# Nanobody substitutions against a Methanimicrococcus DUF5640 domain-containing protein

Target sequence: MFSGCLGNSITGTWKSDDSSATITINKDGTYVASMGVVELKGDWVEDGDNYAFYFQGAKIGSAAFEDKKLRVTLGSGLLNISGTFTKQ

Starting nanobody (numbered sequentially, not by an antibody scheme): DVQLVESGGGLVQPGGSLRLSCAYSGSISSIKTVDWYRQAPGKERELVAGIPVGDDDYADSTNYADSVKGRFTISRDSAKNTVYLQMNSLKPEDTAVYYCNALRVRRGGFEGYWGQGTQVTVSS

In silico complex, binder last:
């Protein structure tokens, strides 16, 4: 049985339009956000029309599509990678 | 080990203000951040605001949840090993236990430490 989605998919590697930040979003529900040598790993889920990001079991961010790009609010004092991302 | 002690919670009317403090101690030389989270009854724990506490020359990576932007301000006092959350224009929706969280750098990741929490109640 195919579970394919033919529209926009959040999974993949996303690069910040404004910085060196990247987010890799995996089909297994995990993500890795990075900037330089710093990495932050956690889980993501669909949340209505948006997406939620978790770290240490707590919500630390969200994302929504804006056309073909992803508008992300995600961060802690470790990483602030909020902004617009383009899929690689 | 890292110890975190939150203080400054209490009961306040809507529109009021409180300042929370998070004092961190112990093996703190490798701590990179001290962030504020909150958990309202029946809700998941969520980030409120985050701030780096490592090198002071990189002070522009503060982060706020959308629901608190313009009302809450996170700050630090490195001499006192303390992070503050100034909460203005408080609303009943801000009622929660507030926790601070410290992240220590480890090879390949981070190790997190949590305080015990301080209750904030916003009620008329």

All structures, and all judgments of whether binding rose, fell or held, came from computation rather than measurement.

## Variant 1: P52I and L103F

The predicted effect of P52I with L103F on affinity was strongly detrimental, and the starting design remained the reference (the best design so far). Binder Pro52 in CDR2 had grazed target Gly77, while Leu103 in CDR3 rested against target Phe55. The bulkier replacements may have fitted poorly, but no reliable complex was modelled to show this.

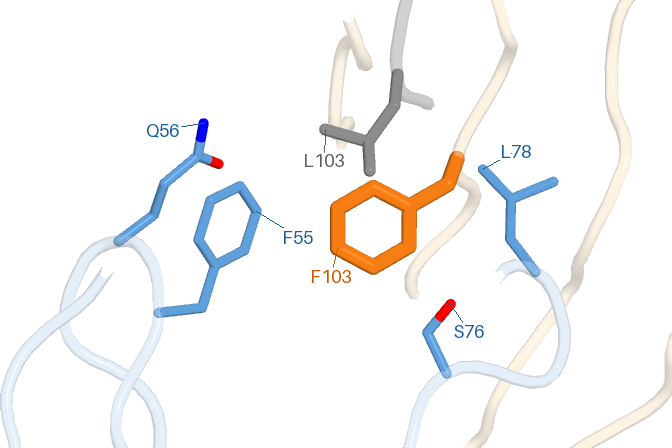
L103F near target Phe55, Gln56 and Leu78, with the old side chain gray, the new one orange and target residues blue. Dashes in these pictures mark polar contacts in a single prediction; the text counts only contacts that most of the models share.

## Variant 2: T33P and N101D

Predicted affinity fell sharply following T33P and N101D. Binder Thr33 in CDR1 had lain against target Gly77 and Leu78, and Asn101 in CDR3 had hydrogen-bonded to target Gln56. Proline constrains the backbone and aspartate cannot donate a side-chain hydrogen bond; with the binding mode unresolved, either could have been responsible.

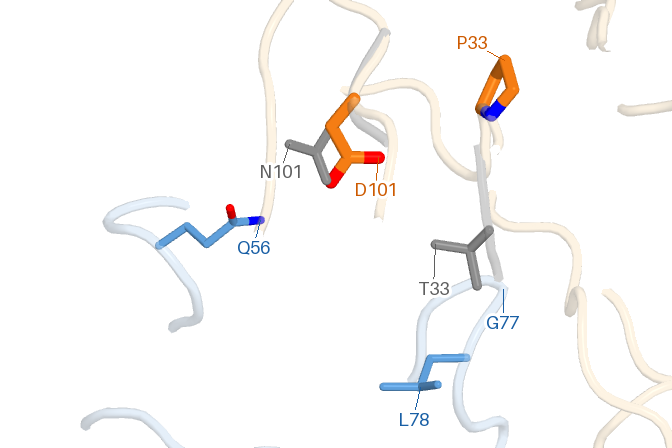
T33P and N101D laid onto the reference pose, beside target Gln56, Gly77 and Leu78.

## Variant 3: D35F and I51T

D35F with I51T was predicted to destabilize the complex greatly. Binder Asp35 in CDR1 had touched target Ser76 and hydrogen-bonded to the Gly77 backbone, which Ile51 in CDR2 only brushed. No dependable placement emerged, though a phenylalanine side chain could not have kept that bond.

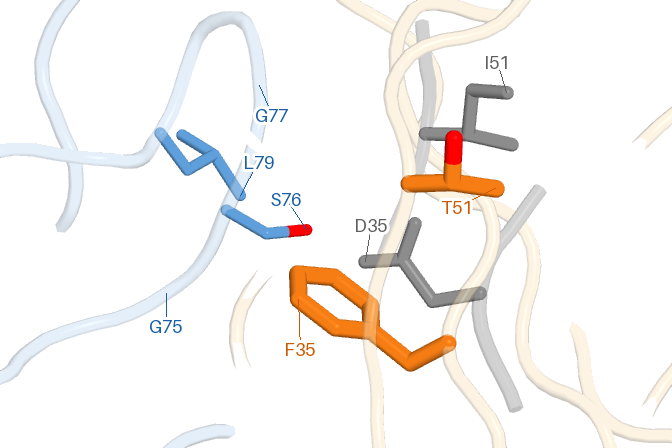
D35F and I51T beside target Ser76 and Gly77.

## Variant 4: G109L

With G109L, the nanobody was expected to bind far less avidly. Gly109 in its CDR3 had no persistent target contact, and the variant could not be placed reliably, so contacts offered no explanation.

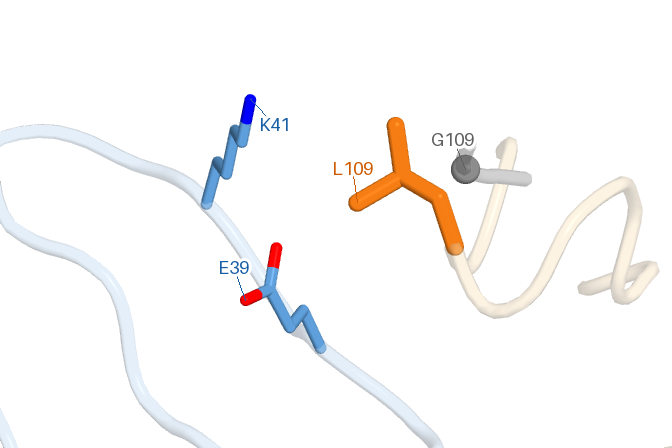
G109L near target Glu39 and Lys41.

## Variant 5: D35T, P52V and G112K

The computed effect of D35T, P52V and G112K was strongly unfavorable. They removed the binder's carboxylate beside target Ser76 and Gly77, its proline near Gly77, and a CDR3 glycine that skimmed target Gln56. The resulting complex was too uncertain to separate their effects.

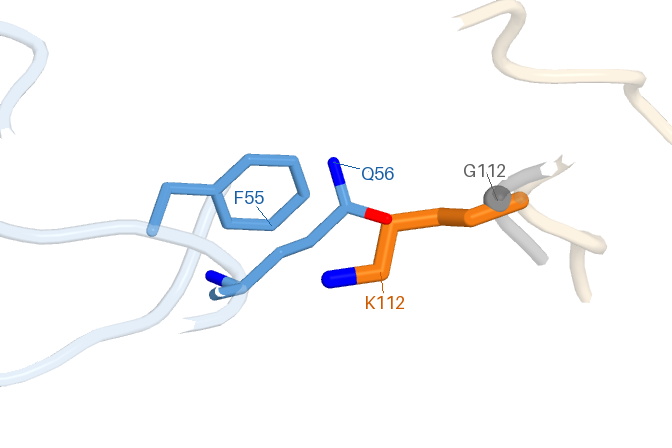
G112K laid onto the reference pose, near target Phe55 and Gln56.

## Variant 6: T33A and E111D

Predicted affinity increased following T33A and E111D, and this variant became the reference. Binder Ala33 kept threonine's contacts with target Gly77 and Leu78, suggesting that a methyl group sufficed there. Position 111 in CDR3 made no lasting target contact before or after, leaving the source of the gain unclear.

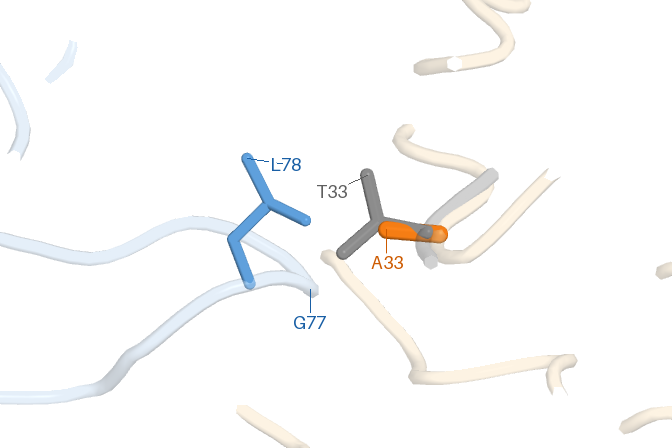
T33A against target Gly77 and Leu78.

## Variant 7: P52E and F110M

P52E with F110M markedly destabilized the modelled complex. Binder Glu52, like proline, hardly reached target Gly77. In CDR3, Met110 kept phenylalanine's contact with target Leu78 and added Leu40. However, binder Ser61 lost its hydrogen bond to the target Gly77 backbone and its contact with Leu79, and binder Asn63 left target Gly75. These losses may have outweighed the new contact.

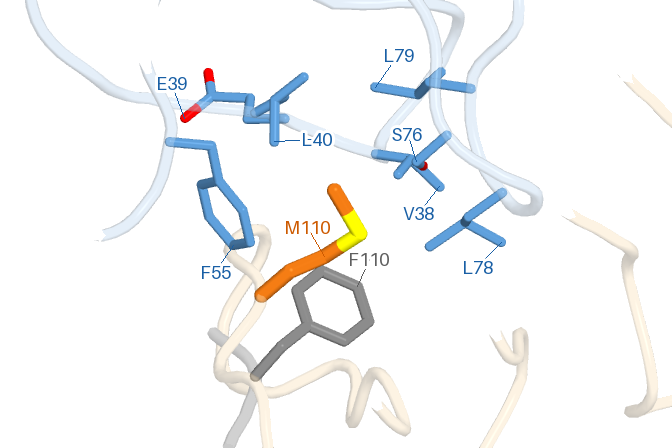
F110M among target Leu40, Phe55 and Leu78.

## Variant 8: D35V and I51W

With D35V and I51W, binding was predicted to be much weaker, and no trustworthy arrangement was found. Valine could not reproduce binder Asp35's hydrogen bond to target Gly77, and tryptophan may have been too large at position 51, which had only skirted that glycine.

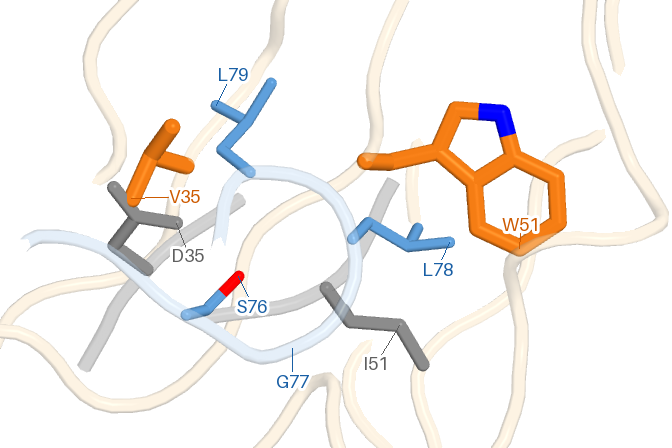
D35V and I51W near target Ser76, Gly77 and Leu78.

## Variant 9: A33V and F110L

The expected effect of A33V with F110L was severely detrimental. Binder Ala33 and Phe110 had both touched target Leu78, and Ala33 also met Gly77. Both replacements were hydrophobic, so shape may have mattered, but the binding mode was undetermined.

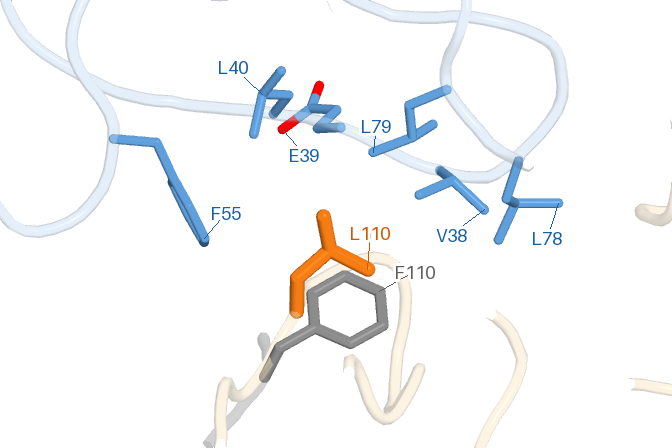
F110L near target Leu40, Phe55 and Leu78.

## Variant 10: D35E

Predicted affinity decreased following D35E. Binder Glu35 retained the contact with target Ser76 and the hydrogen bond to the Gly77 backbone, and added a hydrogen bond to Ser76. The contacts therefore did not explain the decline; the longer, more flexible side chain may have been costlier to hold in place.

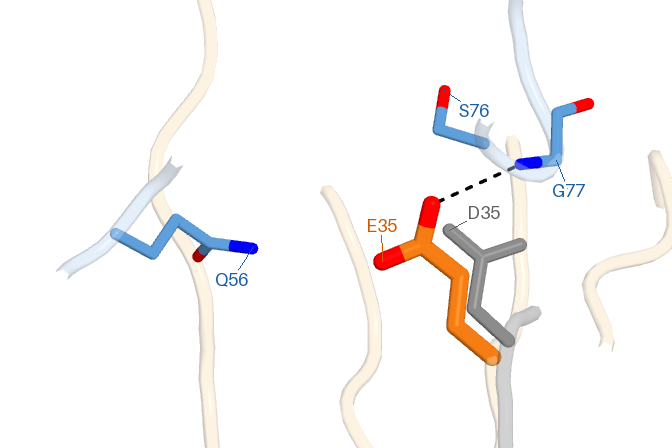
D35E beside target Ser76 and Gly77.

## Variant 11: G50N and F110Y

G50N with F110Y was computed to destabilize the complex substantially. In CDR2, binder Gly50 had just reached target Ser76 and Gly77; Asn50 hydrogen-bonded to the Gly77 backbone and Asn80. Binder Tyr110 added target Leu40 and Gly77 to its Leu78 contact and hydrogen-bonded to the Leu78 and Leu79 backbone.

The nanobody also shifted. Its Asp35 gained a bond to target Ser76 and its Tyr58 met Leu78, but its Ser61 and Asn63 lost the same contacts as in variant 7. The new bonds apparently did not compensate for the displacement.

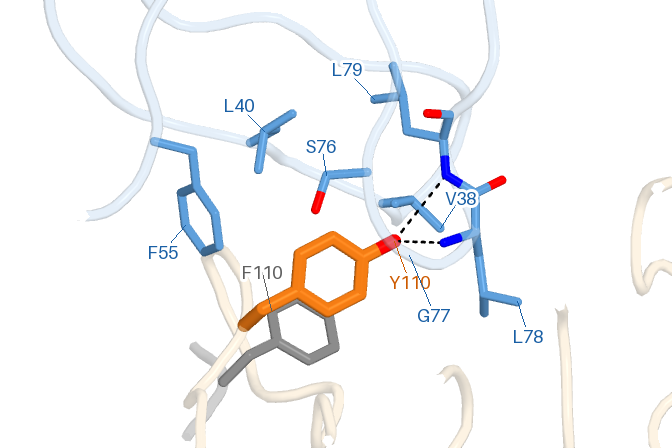
F110Y near target Leu40, Gly77, Leu78 and Leu79.

## Variant 12: D35E and G50N

With D35E and G50N, the nanobody was expected to bind much less avidly. Both enlarged binder residues facing target Ser76 and Gly77. The drop exceeded that for D35E alone, suggesting that Asn50 added crowding, although no credible complex was available to check.

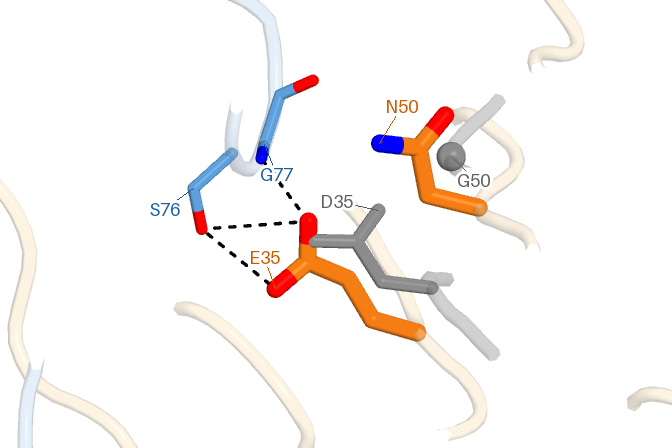
D35E and G50N beside target Ser76 and Gly77.

## Variant 13: G50H and P52Y

The predicted effect of G50H with P52Y was highly unfavorable. Aromatic side chains replaced two compact binder residues that had lightly touched the target loop at Gly77. Crowding was again plausible, but the nanobody's placement was uncertain.

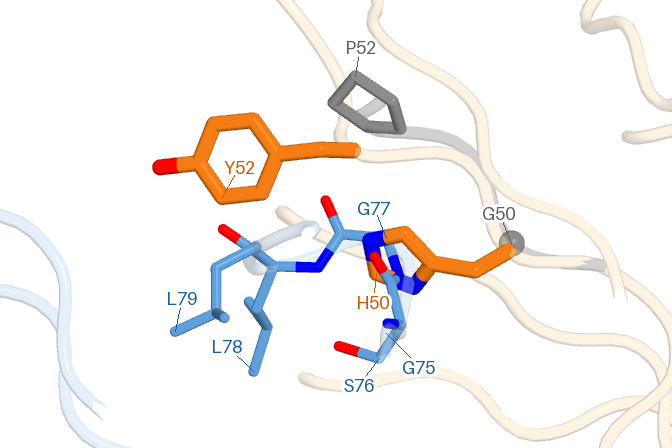
G50H and P52Y laid onto the reference pose, near target Ser76, Gly77 and Leu78.

## Variant 14: Y58D, V105I and F110I

Predicted affinity rose following Y58D, V105I and F110I, and all three entered the reference. In CDR3, binder Ile105 reached target Leu78, where valine had made no stable contact, and Ile110 added target Phe55 while keeping Leu78. Binder position 58 in CDR2 still had no regular target contact, and framework Tyr37 lost target Ile60. Fuller coverage of the hydrophobic patch probably helped, though no substitution was tested alone.

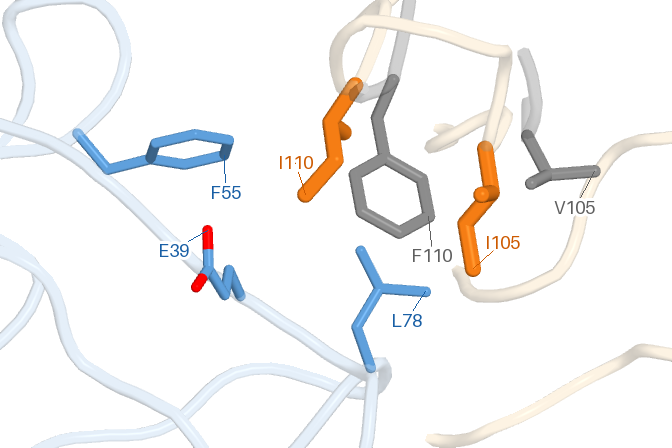
F110I and V105I near target Glu39, Phe55 and Leu78.

## Variant 15: G109L

G109L stabilized the modelled complex and was carried forward. Where glycine had made no persistent contact, binder Leu109 lay against target Glu39 and Lys41, presumably along their aliphatic portions. Binder Lys32, Leu47 and Ile105 gained contacts with target Leu78, Gly75 and Val38, respectively. Binder Ser61 lost target Gly77 and Leu79, and binder Asp66 lost a hydrogen bond to target Thr73.

The same substitution had fared badly in variant 4. The intervening changes, perhaps neighboring Ile110 and Asp111, may have repositioned CDR3 to accommodate leucine.

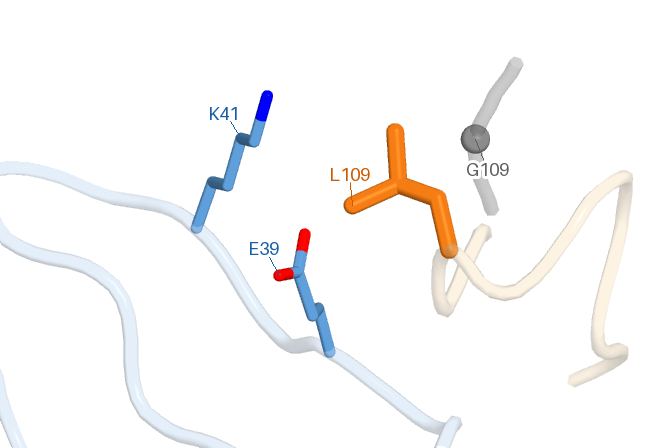
G109L against target Glu39 and Lys41.

## Variant 16: R104K and G112T

With R104K and G112T, the nanobody was predicted to bind less avidly, and neither was kept. In CDR3, Lys104 lost arginine's faint contact with target Leu78. Binder Gly112 had hydrogen-bonded to target Gln56 through its backbone; Thr112 also bonded to Gln56 and pressed against it and Phe55.

Binder Tyr37 and Ser61 recovered their earlier contacts, but Leu103 lost target Phe55, Leu47 lost target Gly75, and Asp35 lost a hydrogen bond to target Ser76. Threonine may have displaced Leu103 from the hydrophobic patch.

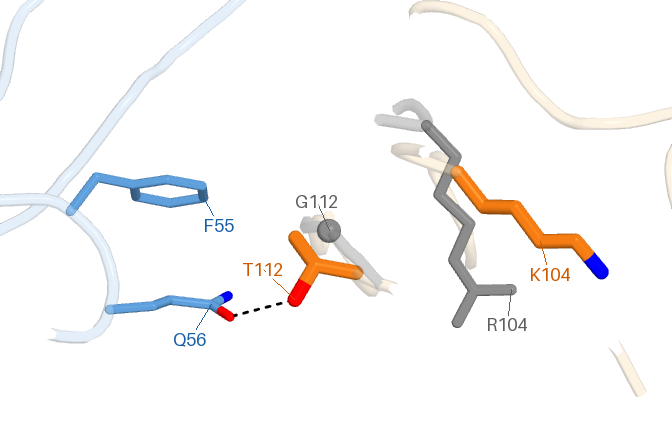
G112T and R104K, with target Phe55 and Gln56.

## Final design and target preferences

Variant 15 was the best overall, combining T33A, Y58D, V105I, G109L, F110I and E111D. It had a confidently modelled interface and far better predicted binding than the starting design.

Final sequence: DVQLVESGGGLVQPGGSLRLSCAYSGSISSIKAVDWYRQAPGKERELVAGIPVGDDDDADSTNYADSVKGRFTISRDSAKNTVYLQMNSLKPEDTAVYYCNALRIRRGLIDGYWGQGTQVTVSS

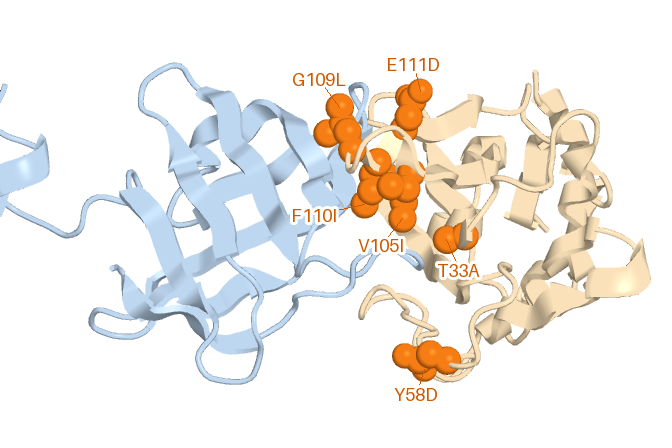
The final complex, with the target pale blue, the binder pale orange and substituted side chains as orange spheres.

The predictions favored aliphatic CDR3 residues over the target's hydrophobic patch. Binder Leu103, Ile105 and Ile110 together covered target Val38, Leu40, Phe55, Leu78 and Leu79. Binder Gly108 and Ile110 made backbone hydrogen bonds with target Glu39, while Leu109 helped only in the altered background.

At the target's Gly75 to Asn80 loop, they favored a small binder Ala33 and a short, hydrogen-bonding Asp35, with Asn63 bonding to target Asn80. The framework supplied another anchor, untested by substitution: binder Glu44 bonded to target Tyr54, Arg45 and Leu47 paired with the target Lys59 backbone, and Tyr37 covered target Ala58. Binder Asp111, Gly112 and Trp114 all hydrogen-bonded to target Gln56.

The predictions argued against replacing binder Asp35 and, less certainly because the substitutions came in combinations, against changing positions 50 to 52 or enlarging Gly112. Extra hydrogen bonds alone did not ensure better predicted binding.